# Exploring a helical minibinder against dihydrolipoyl dehydrogenase

The target is a protein from Eubacteriales annotated as dihydrolipoyl dehydrogenase, and the sequence used here may represent just one domain.

Target sequence: MDNFKAVYKILTQLEKDMDLPHPQIEKIDHTALGVSENRWMCYMEMMEDCGYIKGASIMTDITGEKTCDCTNIQITLKGLEYLQENSIMRKLFYAARDIKSVTPGI

The binding site lies mainly on helices near the two ends of this chain. The binder, a 75-residue miniprotein, was modelled with its first two helices lying against them.

Starting binder: SNKEFILKGIEVHELSRAVMHLNDKLHEKLVDTWLDFVEVFKKGMKDKKKVKKLMKRQDVLIKEGKKVVKEAENQ

Co-folded model of the target and the binder:
Amino acid sequence: MDNFKAVYKILTQLEKDMDLPHPQIEKIDHTALGVSENRWMCYMEMMEDCGYIKGASIMTDITGEKTCDCTNIQITLKGLEYLQENSIMRKLFYAARDIKSVTPGI
Amino acid sequence: SNKEFILKGIEVHELSRAVMHLNDKLHEKLVDTWLDFVEVFKKGMKDKKKVKKLMKRQDVLIKEGKKVVKEAENQ
Repeated sequence: MDNFKAVYKILTQLEKDMDLPHPQIEKIDHTALGVSENRWMCYMEMMEDCGYIKGASIMTDITGEKTCDCTNIQITLKGLEYLQENSIMRKLFYAARDIKSVTPGI
Repeated sequence: SNKEFILKGIEVHELSRAVMHLNDKLHEKLVDTWLDFVEVFKKGMKDKKKVKKLMKRQDVLIKEGKKVVKEAENQ
């Protein structure tokens, strides 16, 4: 699983589930994404550290094992902005426009 | 053409946003197709066989997405 694809799918599901009392974590857990549990925990930590989500209660025990209480995870405004893909969309518009004046209905 | 491929990629992204709460299965297909397009775009669109296959998926899903959005607007 590509890291970008995994992160995008997690954030998209959290946005989709904003109308629910709790997100449908079973749709984006490590089994659903086809990634290791440790890789999934890394995604959750990175997204929370970057401010894309909040409420991921990630704990590291004495043995170094990580656990997550994920029932109250929420996407942030920054996560919603990320899903709009403003950086990639800007590049796509420039790429389409810089191939000389785009004429609809060529 | 690469321009047509890029424009369809943009439209797939916009439709994935528009159908998010209208049709779960179509939304998933639009998201997957968007993410596959982004990968191909980042790699420079060099694999023309993959570009052609993905454009066919884009065309099908754009038609379906527009239909779903139009039906929702008429209700």

On the target, Phe4, Tyr8, Ile88, Met89, Leu92 and Phe93 offered a largely nonpolar surface, with the charged Lys5, Lys9, Glu15 and Lys16 nearby. A script chose the substitutions, and each mutant was compared with the working design, meaning the best one up to that point. All structures and binding outcomes here were computed, with no affinity measurements behind them.

## Leu35→Tyr

Replacing the binder's Leu35 with tyrosine was predicted to weaken binding. In the starting design, this leucine on the second helix rested against the target's Phe4, Lys5, Tyr8 and Lys9. The mutant could not be placed reliably, so its contacts were unknown. A long, rigid ring may fit poorly among those aromatic groups and lysine stems.

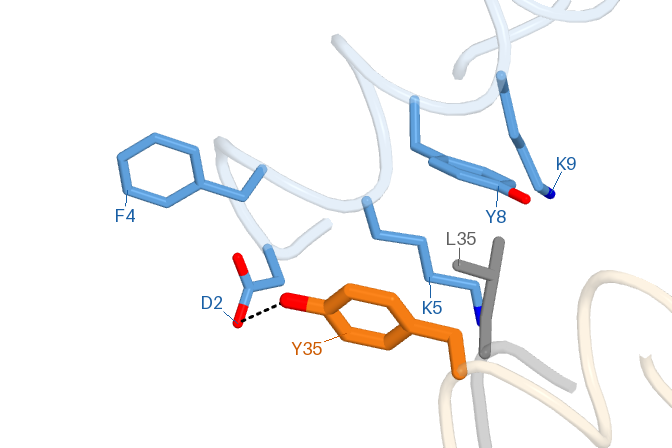
Leu35→Tyr near target Phe4, Lys5, Tyr8 and Lys9, with the old side chain in gray, the new one in orange and target residues in blue. Throughout, dashed lines are the polar contacts of just the one model drawn; the text follows the consensus of the predictions, so the two can differ.

## Leu35→Glu and Phe37→Leu

This pair was expected to reduce affinity, and the starting design stayed in place. Glutamate put a charge where Leu35 had made nonpolar contacts, while leucine removed the ring that Phe37 had laid against the target's Leu92. The neighboring target lysines might have welcomed an acid, but no dependable model emerged to show such a pairing. Either substitution could have been responsible.

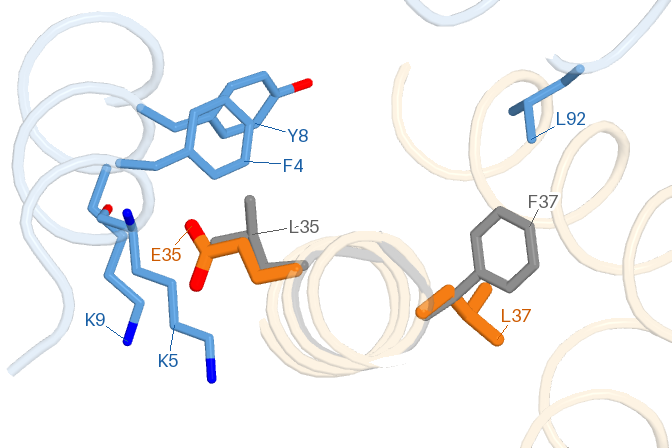
Leu35→Glu and Phe37→Leu laid onto the earlier design's pose, with target Phe4, Lys5, Tyr8, Lys9 and Leu92.

## Ile6→Leu and Leu35→Gln

The predicted effect of these substitutions was negative. Ile6, on the binder's first helix, had touched the target's Leu92 and Ala95, and leucine kept its size while moving its branch. Glutamine offered a polar amide to the patch around the target's Phe4 and Tyr8. That seemed the harsher change chemically, but the mutant's position was too uncertain to tell.

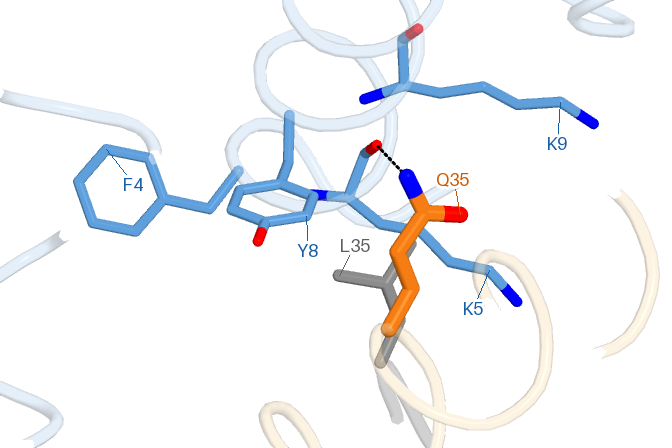
Leu35→Gln beside target Phe4, Lys5, Tyr8 and Lys9.

## Leu35→Ile

With isoleucine at position 35, the binder was predicted to bind more weakly, and it found no convincing orientation on the target. Isoleucine matches leucine in size and greasiness, but branches closer to the backbone and is somewhat less comfortable in a helix. The contact with the target's Phe4 and Tyr8 therefore seemed to depend on shape as well as hydrophobicity.

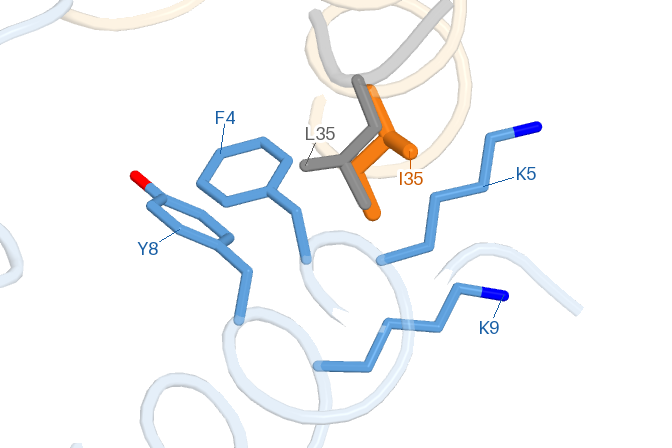
Leu35→Ile with target Phe4, Lys5, Tyr8 and Lys9.

## Leu35→Ile and Lys42→Ser

Combining that isoleucine with serine at position 42 was predicted to be damaging. Lys42, farther along the binder's second helix, had only grazed the target's Phe4 and Ile88, so shortening it gave up little direct contact. The complex was again poorly defined. Because isoleucine alone had already fared worse, this mutant said little about serine.

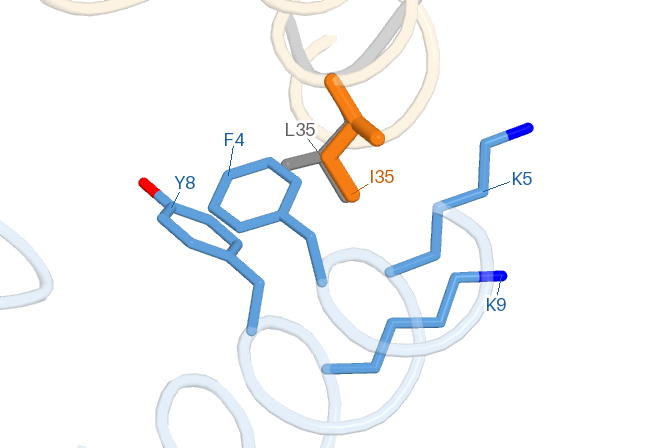
Leu35→Ile from the double mutant, among target Phe4, Lys5, Tyr8 and Lys9.

## Arg17→Asn

Asparagine at position 17 was expected to reduce affinity. Arg17 had reached from the binder's first helix to form a salt bridge with the target's Glu15. Asparagine is shorter and neutral, so it cannot provide that charge pairing. This was a plausible cause, although there was no trustworthy structure to check it against.

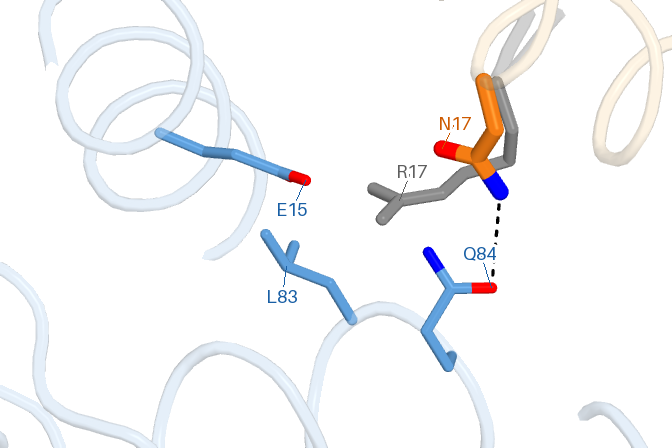
Arg17→Asn near target Glu15, Leu83 and Gln84.

## Lys3→Tyr and Trp34→Gln

This mutant was predicted to bind more weakly than the starting design. The binder's Lys3 had leaned on the target's Ile99, while Trp34 had spread across Tyr8, Glu85, Ile88, Met89 and Leu92. Exchanging that broad ring system for a polar amide probably sacrificed nonpolar packing, but the binding geometry was unresolved and the tyrosine may also have contributed.

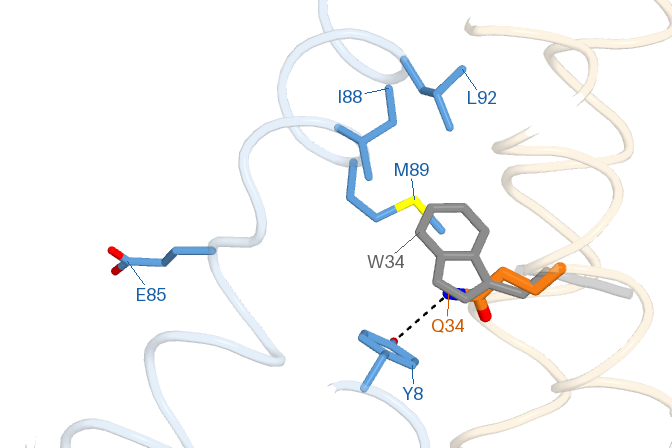
Trp34→Gln facing target Tyr8, Glu85, Ile88, Met89 and Leu92.

## Asp24→Tyr and Val31→Met

Together, these second-helix substitutions were predicted to weaken binding. Tyrosine removed the charge through which Asp24 had paired with the target's Lys16. Methionine put a longer, more flexible chain where Val31 had met the target's Tyr8. Without a credible placement, the lost salt bridge could not be weighed against possible crowding.

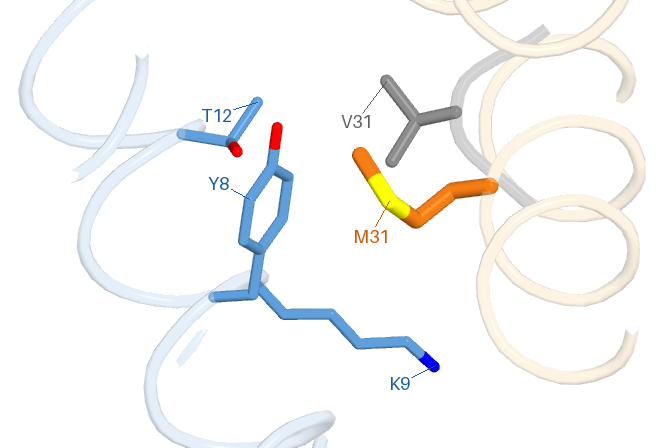
Val31→Met alongside target Tyr8, Lys9 and Thr12.

## Trp34→Phe and Lys42→Glu

This mutant was predicted to bind much more tightly, and it became the working design. Phe34 kept tryptophan's contacts with the target's Tyr8, Met89 and Leu92 while giving up Glu85 and Ile88. Glu42 replaced a barely engaged lysine and formed a salt bridge with the target's Lys91. On the first helix, the binder's Ile6 and Leu7 picked up the target's Ile99, and Ile6 left Leu92.

The smaller ring may have let the helices settle more comfortably, while the charge reversal gave Lys91 a complementary partner. Neither substitution was tested alone, so the credit belonged to the pair.

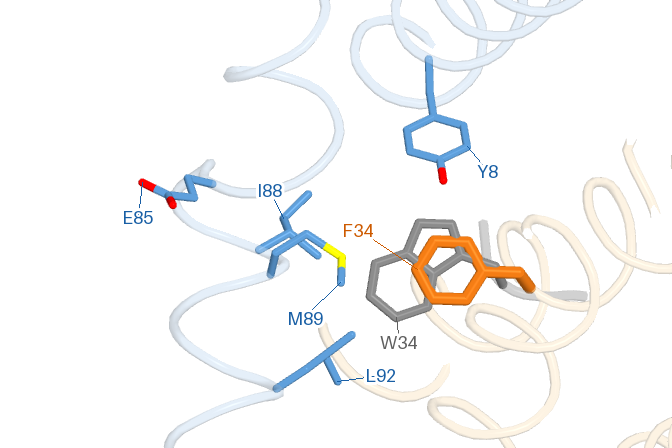
Trp34→Phe against target Tyr8, Glu85, Ile88, Met89 and Leu92.

## Asp32→Glu and Glu39→Asp

Exchanging these acids was predicted to be damaging, and the mutant was set aside. The binder's Glu32 preserved the salt bridge to the target's Lys9. Asp39, however, lost the packing and salt bridge that Glu39 had made with the target's Lys5, and lay near the similarly charged Asp2. The binder's Arg17 gained a contact with Gln84. The shorter reach at position 39 seemed the likelier problem, though it was not isolated.

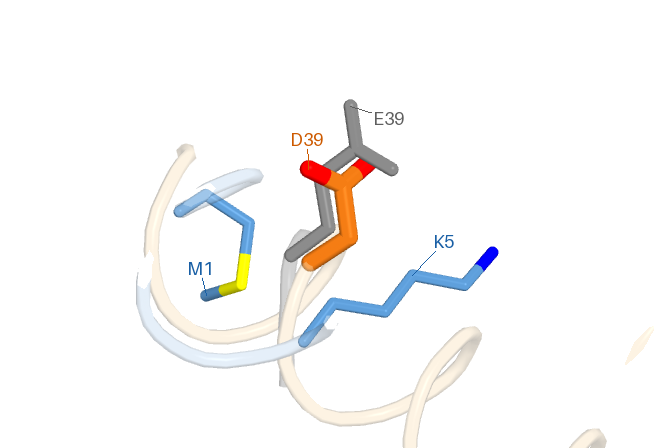
Glu39→Asp near target Met1 and Lys5.

## Phe34→Met

Methionine at position 34 was expected to reduce affinity sharply. The binder's Phe34 had packed against the target's Tyr8, Met89 and Leu92, whereas this mutant had no well-defined place on the target. Methionine is also nonpolar, so the result suggested that the pocket needed the flat, rigid shape of a ring.

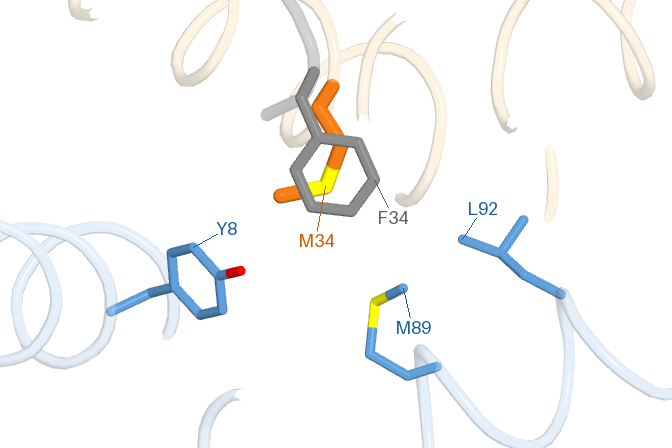
Phe34→Met with target Tyr8, Met89 and Leu92.

## Met20→Phe and Phe34→Tyr

The predicted effect of this pair was strongly negative. The binder's Phe20 retained methionine's contacts with the target's Glu15 and Lys16. Tyr34 kept Tyr8 and Met89, but traded Leu92 for Phe4. Elsewhere, the binder's His21 lost the target's Lys16, while its His13 touched Gln84 and hydrogen-bonded to the backbone of Leu83.

The added hydroxyl may have pushed the ring out of its nonpolar seat, although the bulkier residue at position 20 could also have shifted the binder.

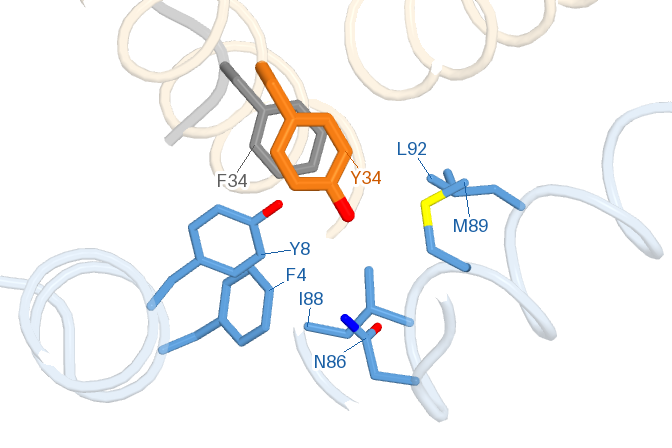
Phe34→Tyr among target Phe4, Tyr8, Ile88, Met89 and Leu92.

## Arg17→Lys

Lysine at position 17 was predicted to weaken binding, so arginine stayed. Both residues formed a salt bridge with the target's Glu15, and the contacts did not explain the difference. Arginine's longer reach and broader hydrogen-bonding group might suit this spot, which would also fit the earlier asparagine result.

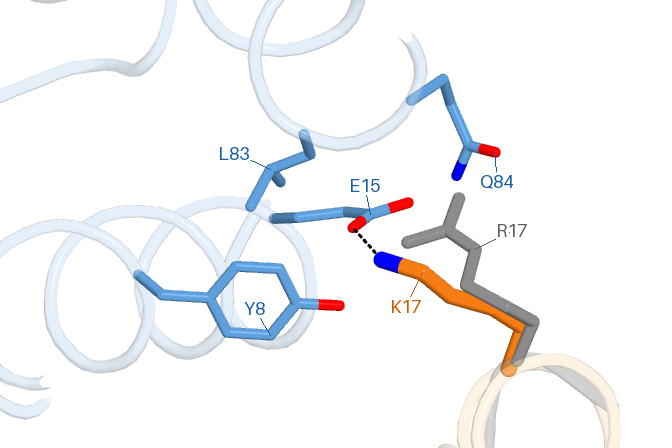
Arg17→Lys beside target Tyr8, Glu15, Leu83 and Gln84.

## His13→Tyr

Tyrosine at position 13 was predicted to be advantageous and joined the working design. Here on the binder's first helix, histidine had packed against the target's Met89 and hydrogen-bonded to Tyr8. Tyrosine gave up that bond, kept Met89 and reached Phe93, which the binder's Ile10 now touched as well. Covering more of this nonpolar surface apparently outweighed the lost hydrogen bond.

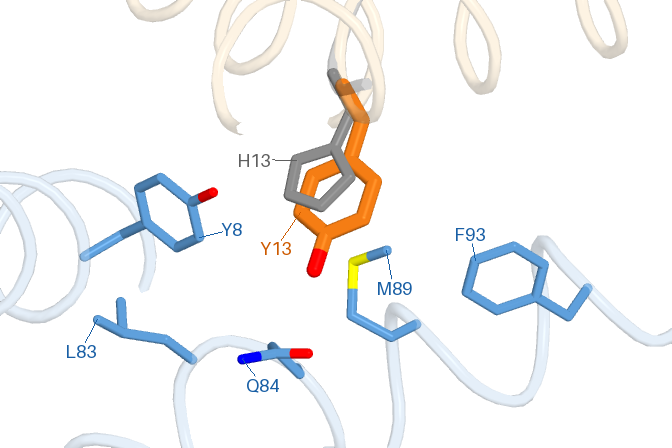
His13→Tyr near target Tyr8, Met89 and Phe93.

## Val38→Tyr and Glu42→Trp

This mutant was predicted to bind far more weakly and was not kept. The binder's Tyr38 added the target's Met1 and Leu92 to valine's contacts with Phe4 and Ile88. Trp42 only brushed Lys91, and the salt bridge was gone.

The first helix rearranged its contacts too. The binder's Ile6 and Leu7 lost Ile99, and Ile10 lost Ala96, while Ile6 gained Leu92 and Ala96 and Tyr13 bonded to the Leu83 backbone. The missing charge pair, a wedge effect from the large rings, or both could explain the result.

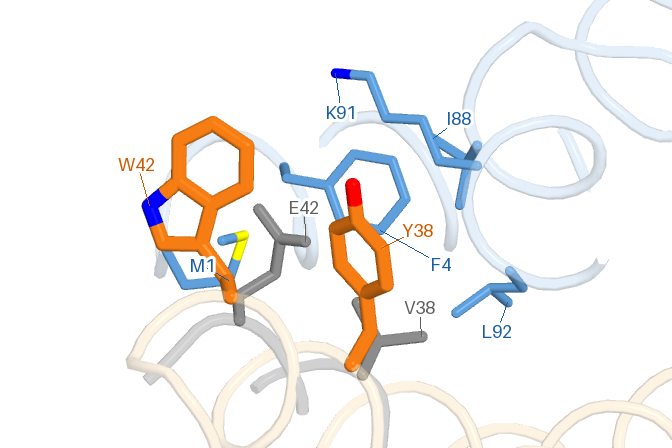
Val38→Tyr and Glu42→Trp with target Met1, Phe4, Ile88, Lys91 and Leu92.

## Ile10→Val and His27→Phe

These substitutions were expected to enhance affinity, and both were carried forward. The binder's Val10 kept the target's Leu92 and Phe93 but no longer reached Ala96. Phe27, on the second helix, lay against the target's Lys16 as histidine had. The binder's Ile6 gained Ala96, Leu7 gained Lys100, and Met20 made a backbone hydrogen bond to Lys16, while Val38 lost Ile88.

Valine may have allowed the first helix to sit closer, and phenylalanine may better suit the lysine's hydrocarbon stem. Their separate contributions remained unknown.

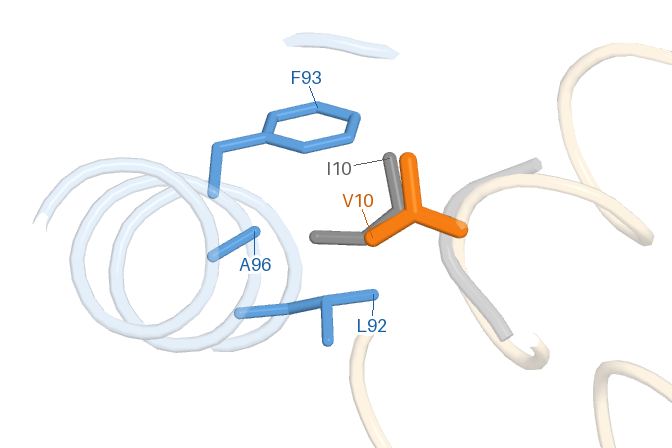
Ile10→Val facing target Leu92, Phe93 and Ala96.

## Asp24→Glu and Phe37→Arg

This pair was predicted to be highly damaging, leaving the working design unchanged. The binder's Glu24 kept the salt bridge to the target's Lys16, packed against it and added a bridge to Lys27. Arg37, though, scarcely met the target's Leu92, where phenylalanine had packed. The Met20 backbone bond to Lys16 disappeared, as did the contact between the binder's Val31 and the target's Thr12. A charge beside nonpolar Leu92 was a plausible cause, but the longer acid could also have disturbed the fit.

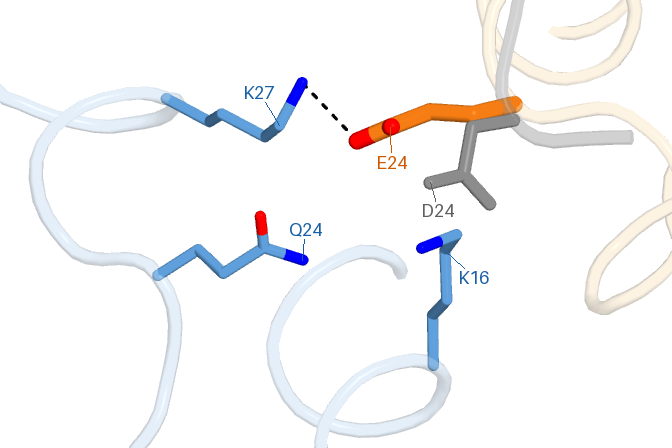
Asp24→Glu near target Lys16, Gln24 and Lys27.

## The resulting design

The best design overall carried Ile10→Val, His13→Tyr, His27→Phe, Trp34→Phe and Lys42→Glu. It was predicted to bind much more tightly than the starting binder, and its interface was modelled with confidence.

Final binder: SNKEFILKGVEVYELSRAVMHLNDKLFEKLVDTFLDFVEVFEKGMKDKKKVKKLMKRQDVLIKEGKKVVKEAENQ

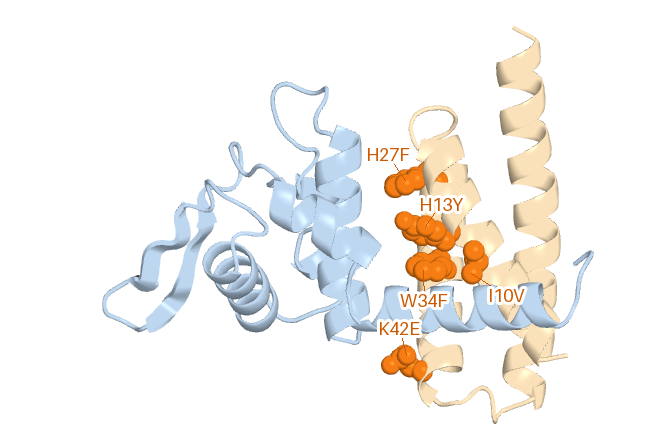
The whole final complex, with the target in pale blue, the binder in pale orange and side chains that differ from the start as orange spheres.

## What this target wants from a binder

The predictions favored a closely fitted nonpolar center. Binder position 34 did best with phenylalanine against the target's Tyr8, Met89 and Leu92, and position 35 with leucine beside Phe4 and Tyr8. Tyrosine at 13 covered Met89 and Phe93. The best design also used compact valines at 10, 31 and 38, Phe37 against Leu92, and Ile6 and Leu7 against Ala96 and Ile99, though those choices were not tested individually.

Around that center, the predictions favored complementary charges with suitable reach. Arginine at binder position 17 was preferred for the target's Glu15. The binder's Asp24, Asp32 and Glu42 paired with Lys16, Lys9 and Lys91, respectively, while Asp36 and Glu39 met Lys5, even with the target's Asp2 close to Glu39.

The clearest changes to avoid were methionine at 34, tyrosine or isoleucine at 35, and asparagine or lysine at 17. Paired substitutions also argued, less directly, against polar groups at 34, 35 and 37, a shorter acid at 39, and large rings at 38 and 42. Throughout, the predictions rewarded the fit of a side chain more consistently than its size or the extra contacts it brought.